# Side-chain replacements in a minibinder against USSDB7A

The target was the cytoplasmic protein USSDB7A from Acidobacteriaceae, or possibly one domain of it.

Target sequence: MSDQGVDYFLKLDGAQGESQHISHTNEIRVLNWSWGGYSESTVGRTQGSGAGKVTMEPITIVAELDSAYTKLAGFLTQGKHISSGTLSAVKQGSNNQDFITIQLTEVFVASMNVTASGQVPVVNLTLTYKSINTQYKMQNAQGNLTTAGTHTYDASTNQTS

Its site combined a helical stretch (S67 to T77), a strand (M112 to T115) and nearby loop residues, including L65, A116 and P121. The binder, 63 residues long, faced this surface with its first and third helices.

Starting binder sequence: SKSPQEILFEMAKAFYNAMPVKKPKFDPKKMKELEKLSKSGTRESLEILSSALQELMELFASQ

Predicted structure:
């Protein structure tokens, strides 16, 4: 047995998913995701104060359809924010410990698309947020996970730490 | 738990109900047909429901 895959889960307040993973029960199972950022000053962006601001991109999520998406459709149509969310990565066959944790506050579903090209429909989400905190953990020589890096960004204040 | 067909229909209904009733761009009788289809469980129904959901999302976004 040489499977070293990774499971991804998205927890969004008020939108319960269908995961049965012992550490991520009722979260949304995620197939893949992407997130990044860049400096505004290198892109030649808009006029006004704020030259040199960091621009953090929305998070892109690809997931299998589940019951959470009926709630997310409701939030989208009502223009409601989701108070918090967490995107987690767990190595398969581990002790159910997350090695990546991305915590979001005041999440908004900016877009949602569904594709029914297969056995299970796939949902593509774009999420914006007020703040994002990322944590990465590495396994030490004793097999324990320790924090290896953290980063926080708050879009309302344009501050990082 | 709900089937994928039922989930797609409930999402479609959310967008349908969020649009103005006086000027529906989406046929209410078609919503009834989609509800029946959501109970069928066929693979063809997944494609039909997904297509209808996309149409409703586009109509919602255009207002």
């Amino acid at each position: 047995m040489s499977d070293q895959g990774v499971d991804y889960f998205l927890k969004l307040d008020g939108a319960q998913g269908e995961s049965q993973h012992i550490s991520h029960t009722n979260e949304i199972r995620v197939l893949n995701w992407s997130w990044g950022g860049y400096s505004e000053s290198t892109v030649g962006r808009t006029q006004g104060s704020g030259a040199g601001k960091v621009t953090m991109e929305p998070i892109t999520i690809v997931a299998e359809l589940d019951s959470a998406y009926t709630k997310l459709a409701g939030f989208l149509t009502q223009g409601k924010h989701i108070s918090s969310g967490t995107l987690s990565a767990v190595k398969q066959g581990s002790n159910n410990q997350d090695f990546i944790t991305i915590q979001l506050t005041e999440v908004f579903v900016a877009s949602m698309n569904v594709t029914a090209s297969g056995q299970v429909p796939v949902v593509n989400l774009t999420l914006t947020y007020k703040s994002i905190n990322t944590q990465y953990k590495m396994q030490n020589a004793q097999g324990n996970l320790t924090t290896a890096g953290t980063h926080t960004y708050d879009a309302s204040t344009n501050q990082t730490s | 738990s709900k089937s994928p067909q039922e989930i797609l229909f409930e999402m479609a209904k959310a967008f349908y109900n969020a649009m103005p009733v006086k000027k529906p761009k989406f046929d209410p009788k078609k919503m009834k047909e989609l509800e029946k289809l959501s109970k069928s469980g066929t693979r063809e129904s997944l494609e039909i429901l997904s297509s209808a959901l996309q149409e409703l999302m586009e109509l919602f976004a255009s207002q």

Target and binder were modeled together, so every structure and binding outcome here was predicted rather than measured. Each step made one replacement in the incumbent, the best design so far, and was compared with it.

## 1. F15A

F15A, in the binder's first helix, sharply lowered predicted affinity. Phenylalanine had rested against A73, L76 and T77 on the target helix, whereas the alanine variant could not be placed reliably. A methyl group was probably too small to cover that patch. F15 stayed.

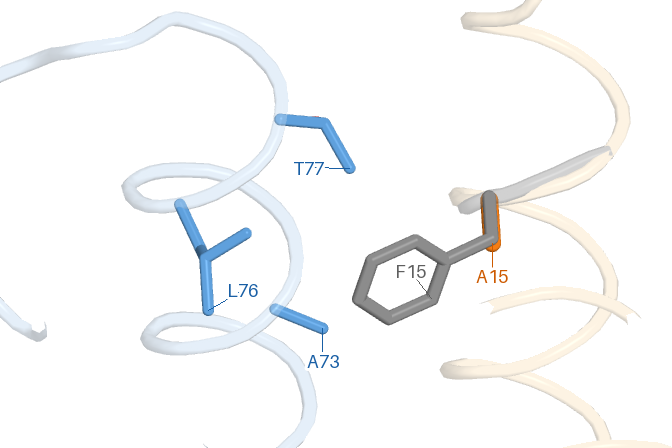
F15A laid onto the earlier design's pose, with the old side chain gray, the new one orange and target A73, L76 and T77 blue. Throughout, dashed lines are the polar contacts of just the one model drawn; the text follows the consensus of the predictions, so the two can differ.

## 2. E10I

With E10I in the first helix, the design underperformed badly in silico and was dropped. Glutamate had lain against target T70, and no dependable pose emerged with isoleucine. A flexible, polar side chain may suit that threonine better than a rigid, branched hydrocarbon.

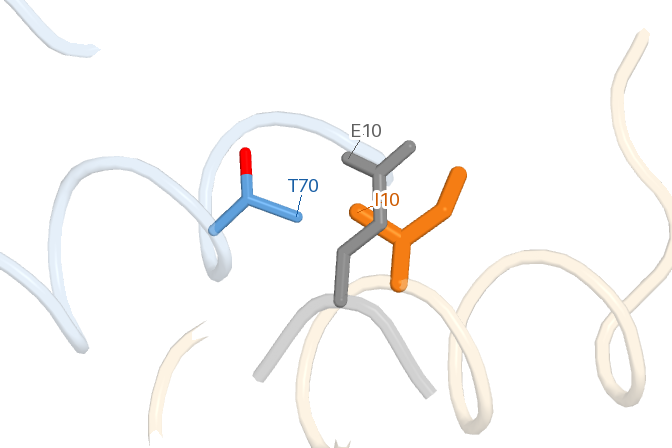
E10I beside target T70.

## 3. Q54Y

The third-helix replacement Q54Y gave much lower predicted affinity. Glutamine had only grazed target N113 and V114, and tyrosine left the complex uncertain. The ring may have been too bulky so near the target strand. Q54 was retained.

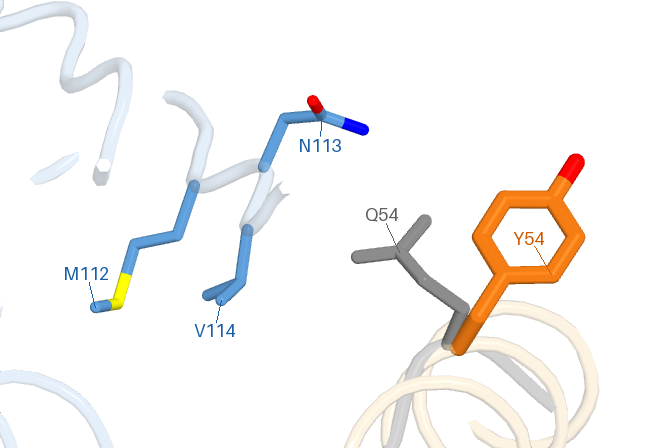
Q54Y with target M112, N113 and V114.

## 4. A12S

A12S, in the first helix, outperformed the incumbent in silico and was carried forward. Neither alanine nor serine kept a steady contact with the target, so the contacts did not explain the benefit of the added hydroxyl.

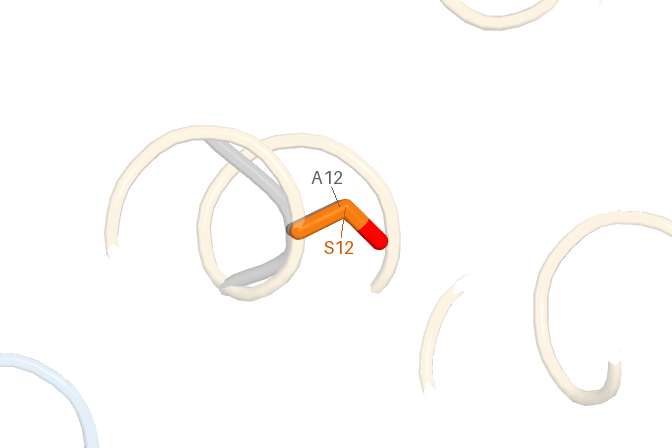
A12S, with no target residue near enough to draw.

## 5. P4I

Predicted affinity fell steeply with P4I, near the start of the first helix. Proline had brushed target L65 and P121, while the isoleucine variant had no trustworthy placement. With so little contact to lose, proline perhaps mattered for shaping the start of the helix. It was kept.

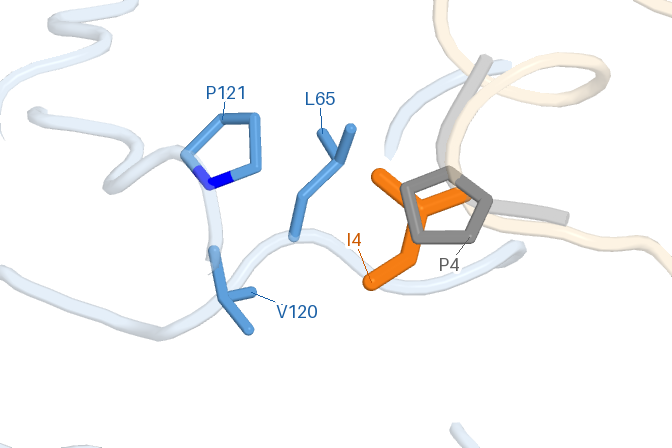
P4I near target L65, V120 and P121.

## 6. E58R

E58R, in the third helix, raised predicted affinity and joined A12S in the incumbent. The position had no persistent target contact before or after. Reversing the charge might have altered the binder's electrostatics favorably, but the contacts offered no explanation.

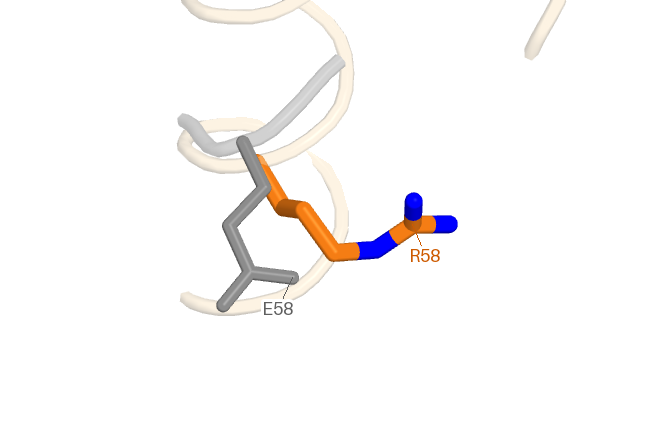
E58R, with no target residue close enough to show.

## 7. L8F

The first-helix variant L8F underperformed by a wide margin in silico and was discarded. Leucine had nestled against target L65, and phenylalanine gave no reliable pose. Both are hydrophobic, which suggested that size and shape mattered beside this loop.

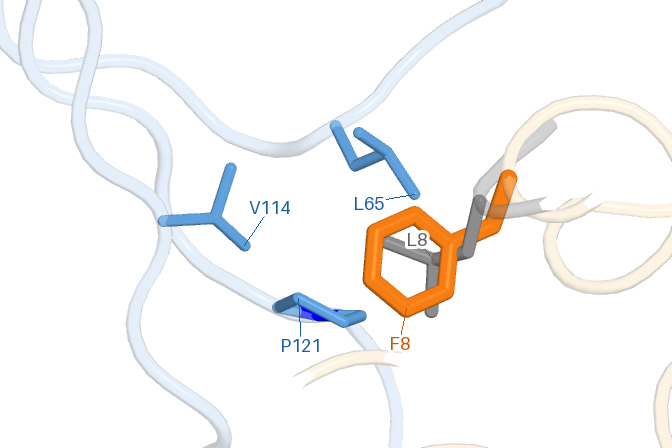
L8F laid onto the earlier design's pose, with target L65, V114 and P121.

## 8. A18H

A18H, late in the first helix, made predicted affinity much lower and was not kept. Alanine had touched target T77. Histidine preserved that contact, hydrogen-bonded to T77 and reached target Q78, but binder F60 lost its contact with target L76. The larger residue may have disturbed neighboring packing, at a cost the hydrogen bond could not repay.

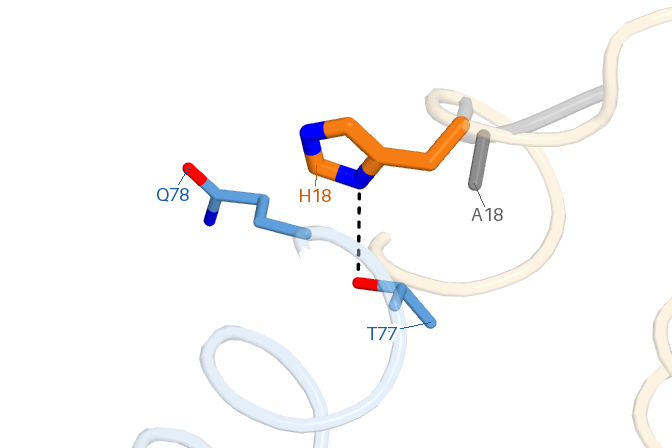
A18H with target T77 and Q78.

## 9. A14S

A14S left predicted affinity essentially unchanged, and the incumbent kept its alanine. Both residues sat against target A73 from the first helix. Serine was apparently small enough to fit, though its hydroxyl brought no evident advantage.

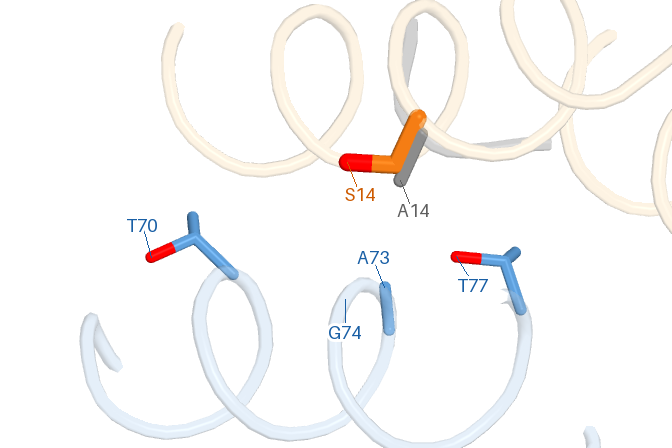
A14S facing target T70, A73, G74 and T77.

## 10. A18T

The A18T variant greatly underperformed the incumbent in silico. Where alanine had met target T77, threonine yielded no convincing arrangement. Even this modest, branched enlargement may have crowded the contact, and threonine also favors helices less. A18 remained.

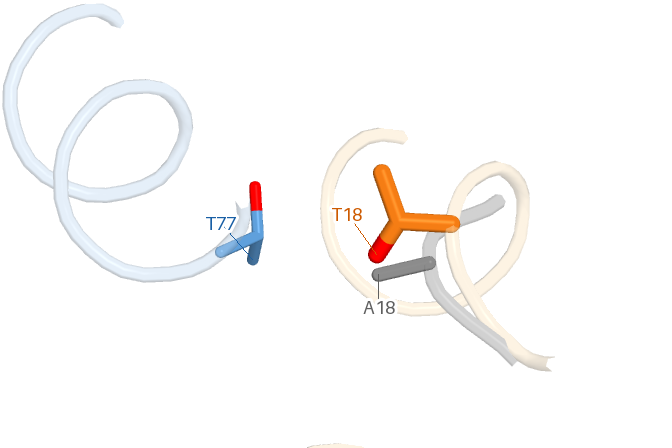
A18T next to target T77.

## 11. F60N

F60N, near the end of the third helix, lowered predicted affinity and was set aside. Phenylalanine had covered target L76 and T77, while asparagine made no lasting target contact. The short, polar amide probably could not replace the ring's nonpolar surface.

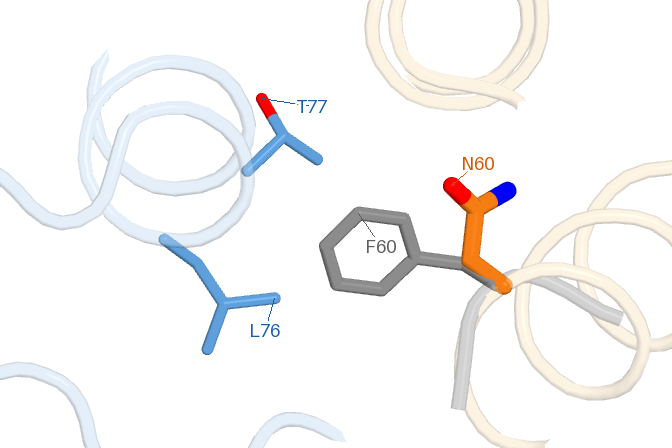
F60N with target L76 and T77.

## 12. F15Y

Predicted affinity was far lower with F15Y, so phenylalanine stayed. Its ring had contacted target A73, L76 and T77, yet adding one hydroxyl left the pose unresolved. Together with F15A, this suggested a snug site that needed filling but had little tolerance for extra length or polarity.

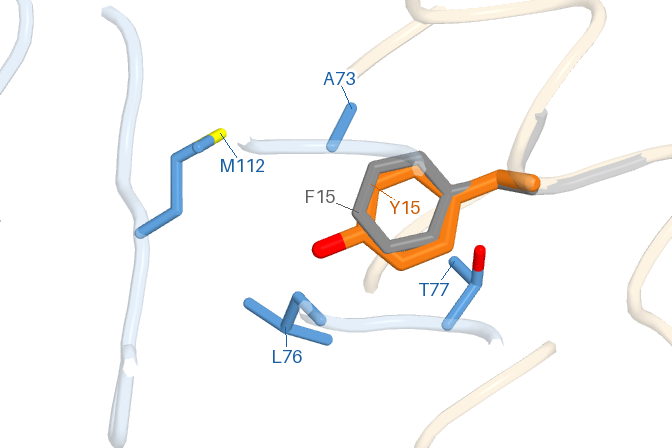
F15Y overlaid on the earlier design's pose, with target A73, L76, T77 and M112.

## 13. A18R

A18R underperformed severely in silico and was rejected. Alanine's contact with target T77 gave way to an uncertain complex. Histidine, threonine and arginine differ in chemistry but are all larger than alanine, making limited room a plausible common cause.

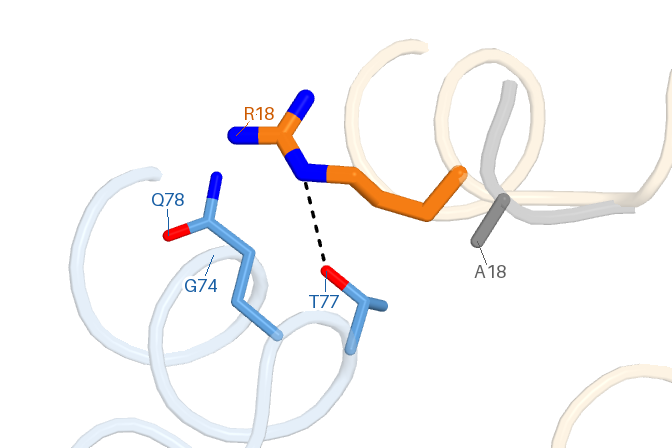
A18R beside target G74, T77 and Q78.

## 14. F15M

F15M brought a large drop in predicted affinity and was not adopted. No credible pose showed whether methionine could take over the contacts with target A73, L76 and T77. Hydrophobicity alone seemed insufficient, as this flexible chain lacks phenylalanine's broad, flat face.

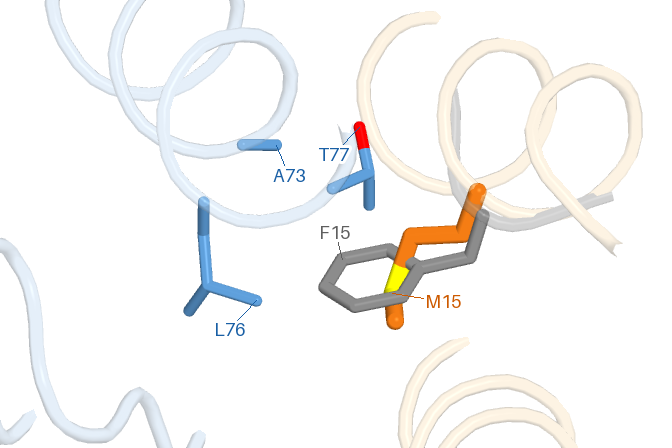
F15M placed on the earlier design's pose, with target A73, L76 and T77.

## 15. M11S

With M11S in the first helix, predicted affinity was much lower. Methionine had spanned Y69, T70 and A73 on the target helix and M112 on its strand. The serine variant could not be positioned with confidence, probably because a short, polar residue could not fill that space. M11 was retained.

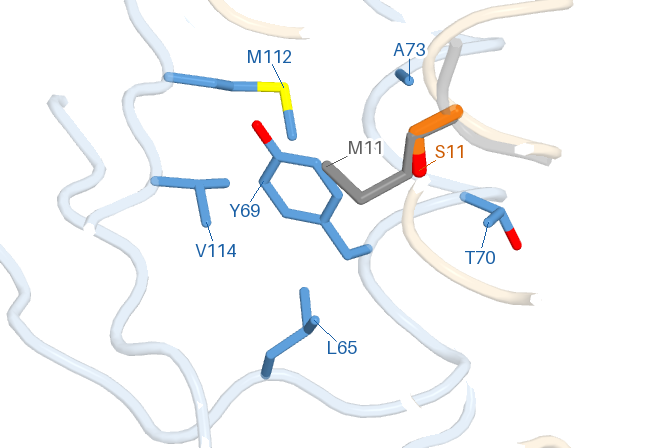
M11S among target L65, Y69, T70, A73, M112 and V114.

## 16. F60A

F60A underperformed heavily in silico, leaving the incumbent in place. Without the ring that had leaned on target L76 and T77, no reliable complex emerged. As with asparagine, lost nonpolar packing was the likely cause, though the contacts did not explain why alanine cost more.

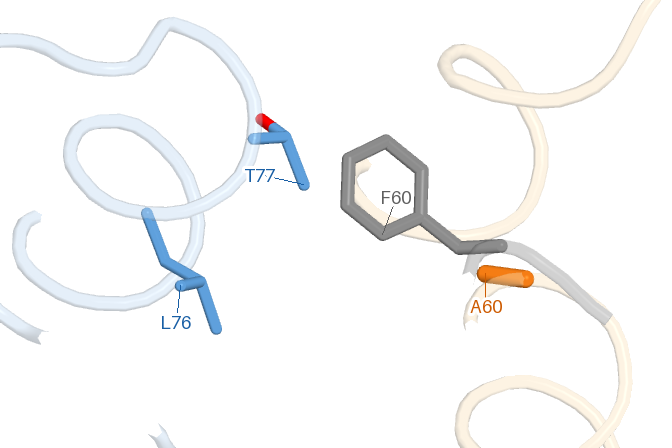
F60A opposite target L76 and T77.

## 17. A14P

A14P cut predicted affinity sharply and was discarded. Alanine had touched target A73, and proline reached G74 and T77 as well. However, binder A18 lost target T77, and binder F60 lost target L76. Proline lacks the backbone NH needed for helical hydrogen bonding and may have distorted the first helix.

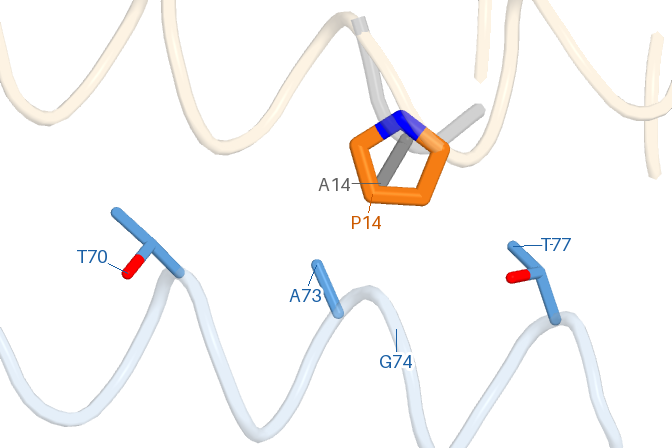
A14P with target T70, A73, G74 and T77.

## 18. S50V

S50V, in the third helix, outperformed the incumbent in silico and was carried forward with A12S and E58R. Serine had contacted only target A116, whereas valine engaged V114, T115, A116 and P121. Its compact, nonpolar branches probably fitted the largely hydrophobic surface where the target strand met the loop.

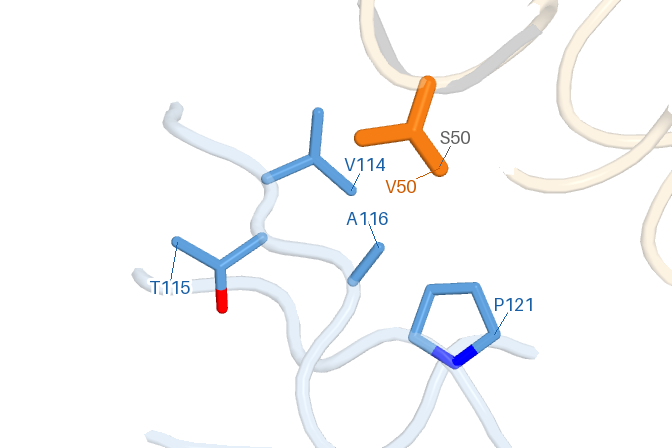
S50V with target V114, T115, A116 and P121.

## 19. M57H

The third-helix replacement M57H gave far lower predicted affinity, and methionine stayed. It had lain across target M112 and V114, contacts that histidine exchanged for a hydrogen bond to target N113. Binder M11 gained contact with target M112, while binder F15 lost target A73. The polar interaction apparently did not compensate for the lost hydrophobic packing.

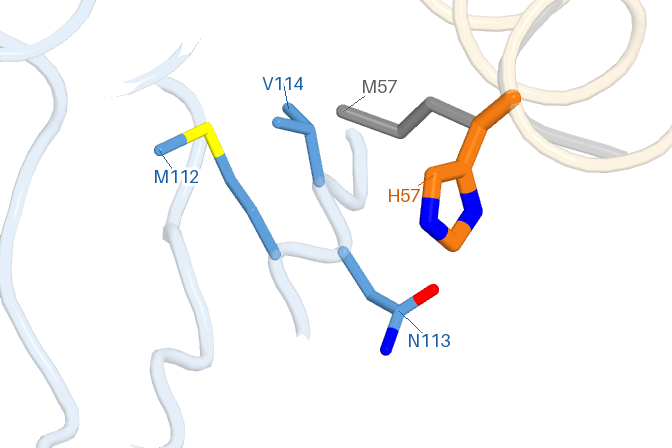
M57H beside target M112, N113 and V114.

## The final design

The best design combined A12S, E58R and S50V. Its predicted affinity was far higher than that of the starting binder, and its interface was modeled with confidence.

Final binder sequence: SKSPQEILFEMSKAFYNAMPVKKPKFDPKKMKELEKLSKSGTRESLEILVSALQELMRLFASQ

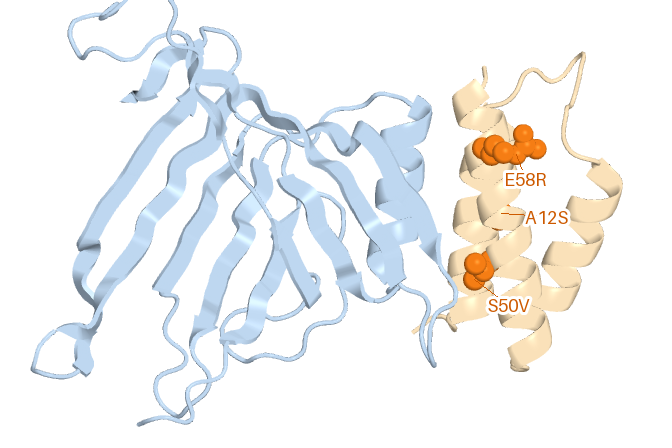
The whole final complex, with the target pale blue, the binder pale orange and the side chains changed by A12S, E58R and S50V as orange spheres.

## What this target wants from a binder

The predictions favored closely fitted, mostly nonpolar packing from two helices. On the binder's first helix, this meant leucine at 8 against target L65, a long hydrophobic residue at 11 against the target helix, and phenylalanine at 15 over target A73, L76 and T77. Small residues suited the closest approaches, with alanine or serine at 14 and alanine at 18. Binder P4 and E10 were both preferred to isoleucine. Binder I7 also contacted the target but was never varied.

On the third helix, the predictions favored compact valine at 50, flexible methionine at 57 along the target strand, and phenylalanine at 60 against target L76 and T77. In the final model, binder R43 hydrogen-bonded to the backbone of target A116 and G118, and binder Q54 to that of target V114, although no step isolated the value of those bonds. Binder S12 and R58 helped without steady target contact.

The changes to avoid, by these predictions, were shrinking or reshaping the large hydrophobic residues, enlarging position 18, placing a bulky ring at 54 and putting proline in the middle of the first helix. New contacts, even hydrogen bonds, did not raise predicted affinity when existing packing was lost along with them.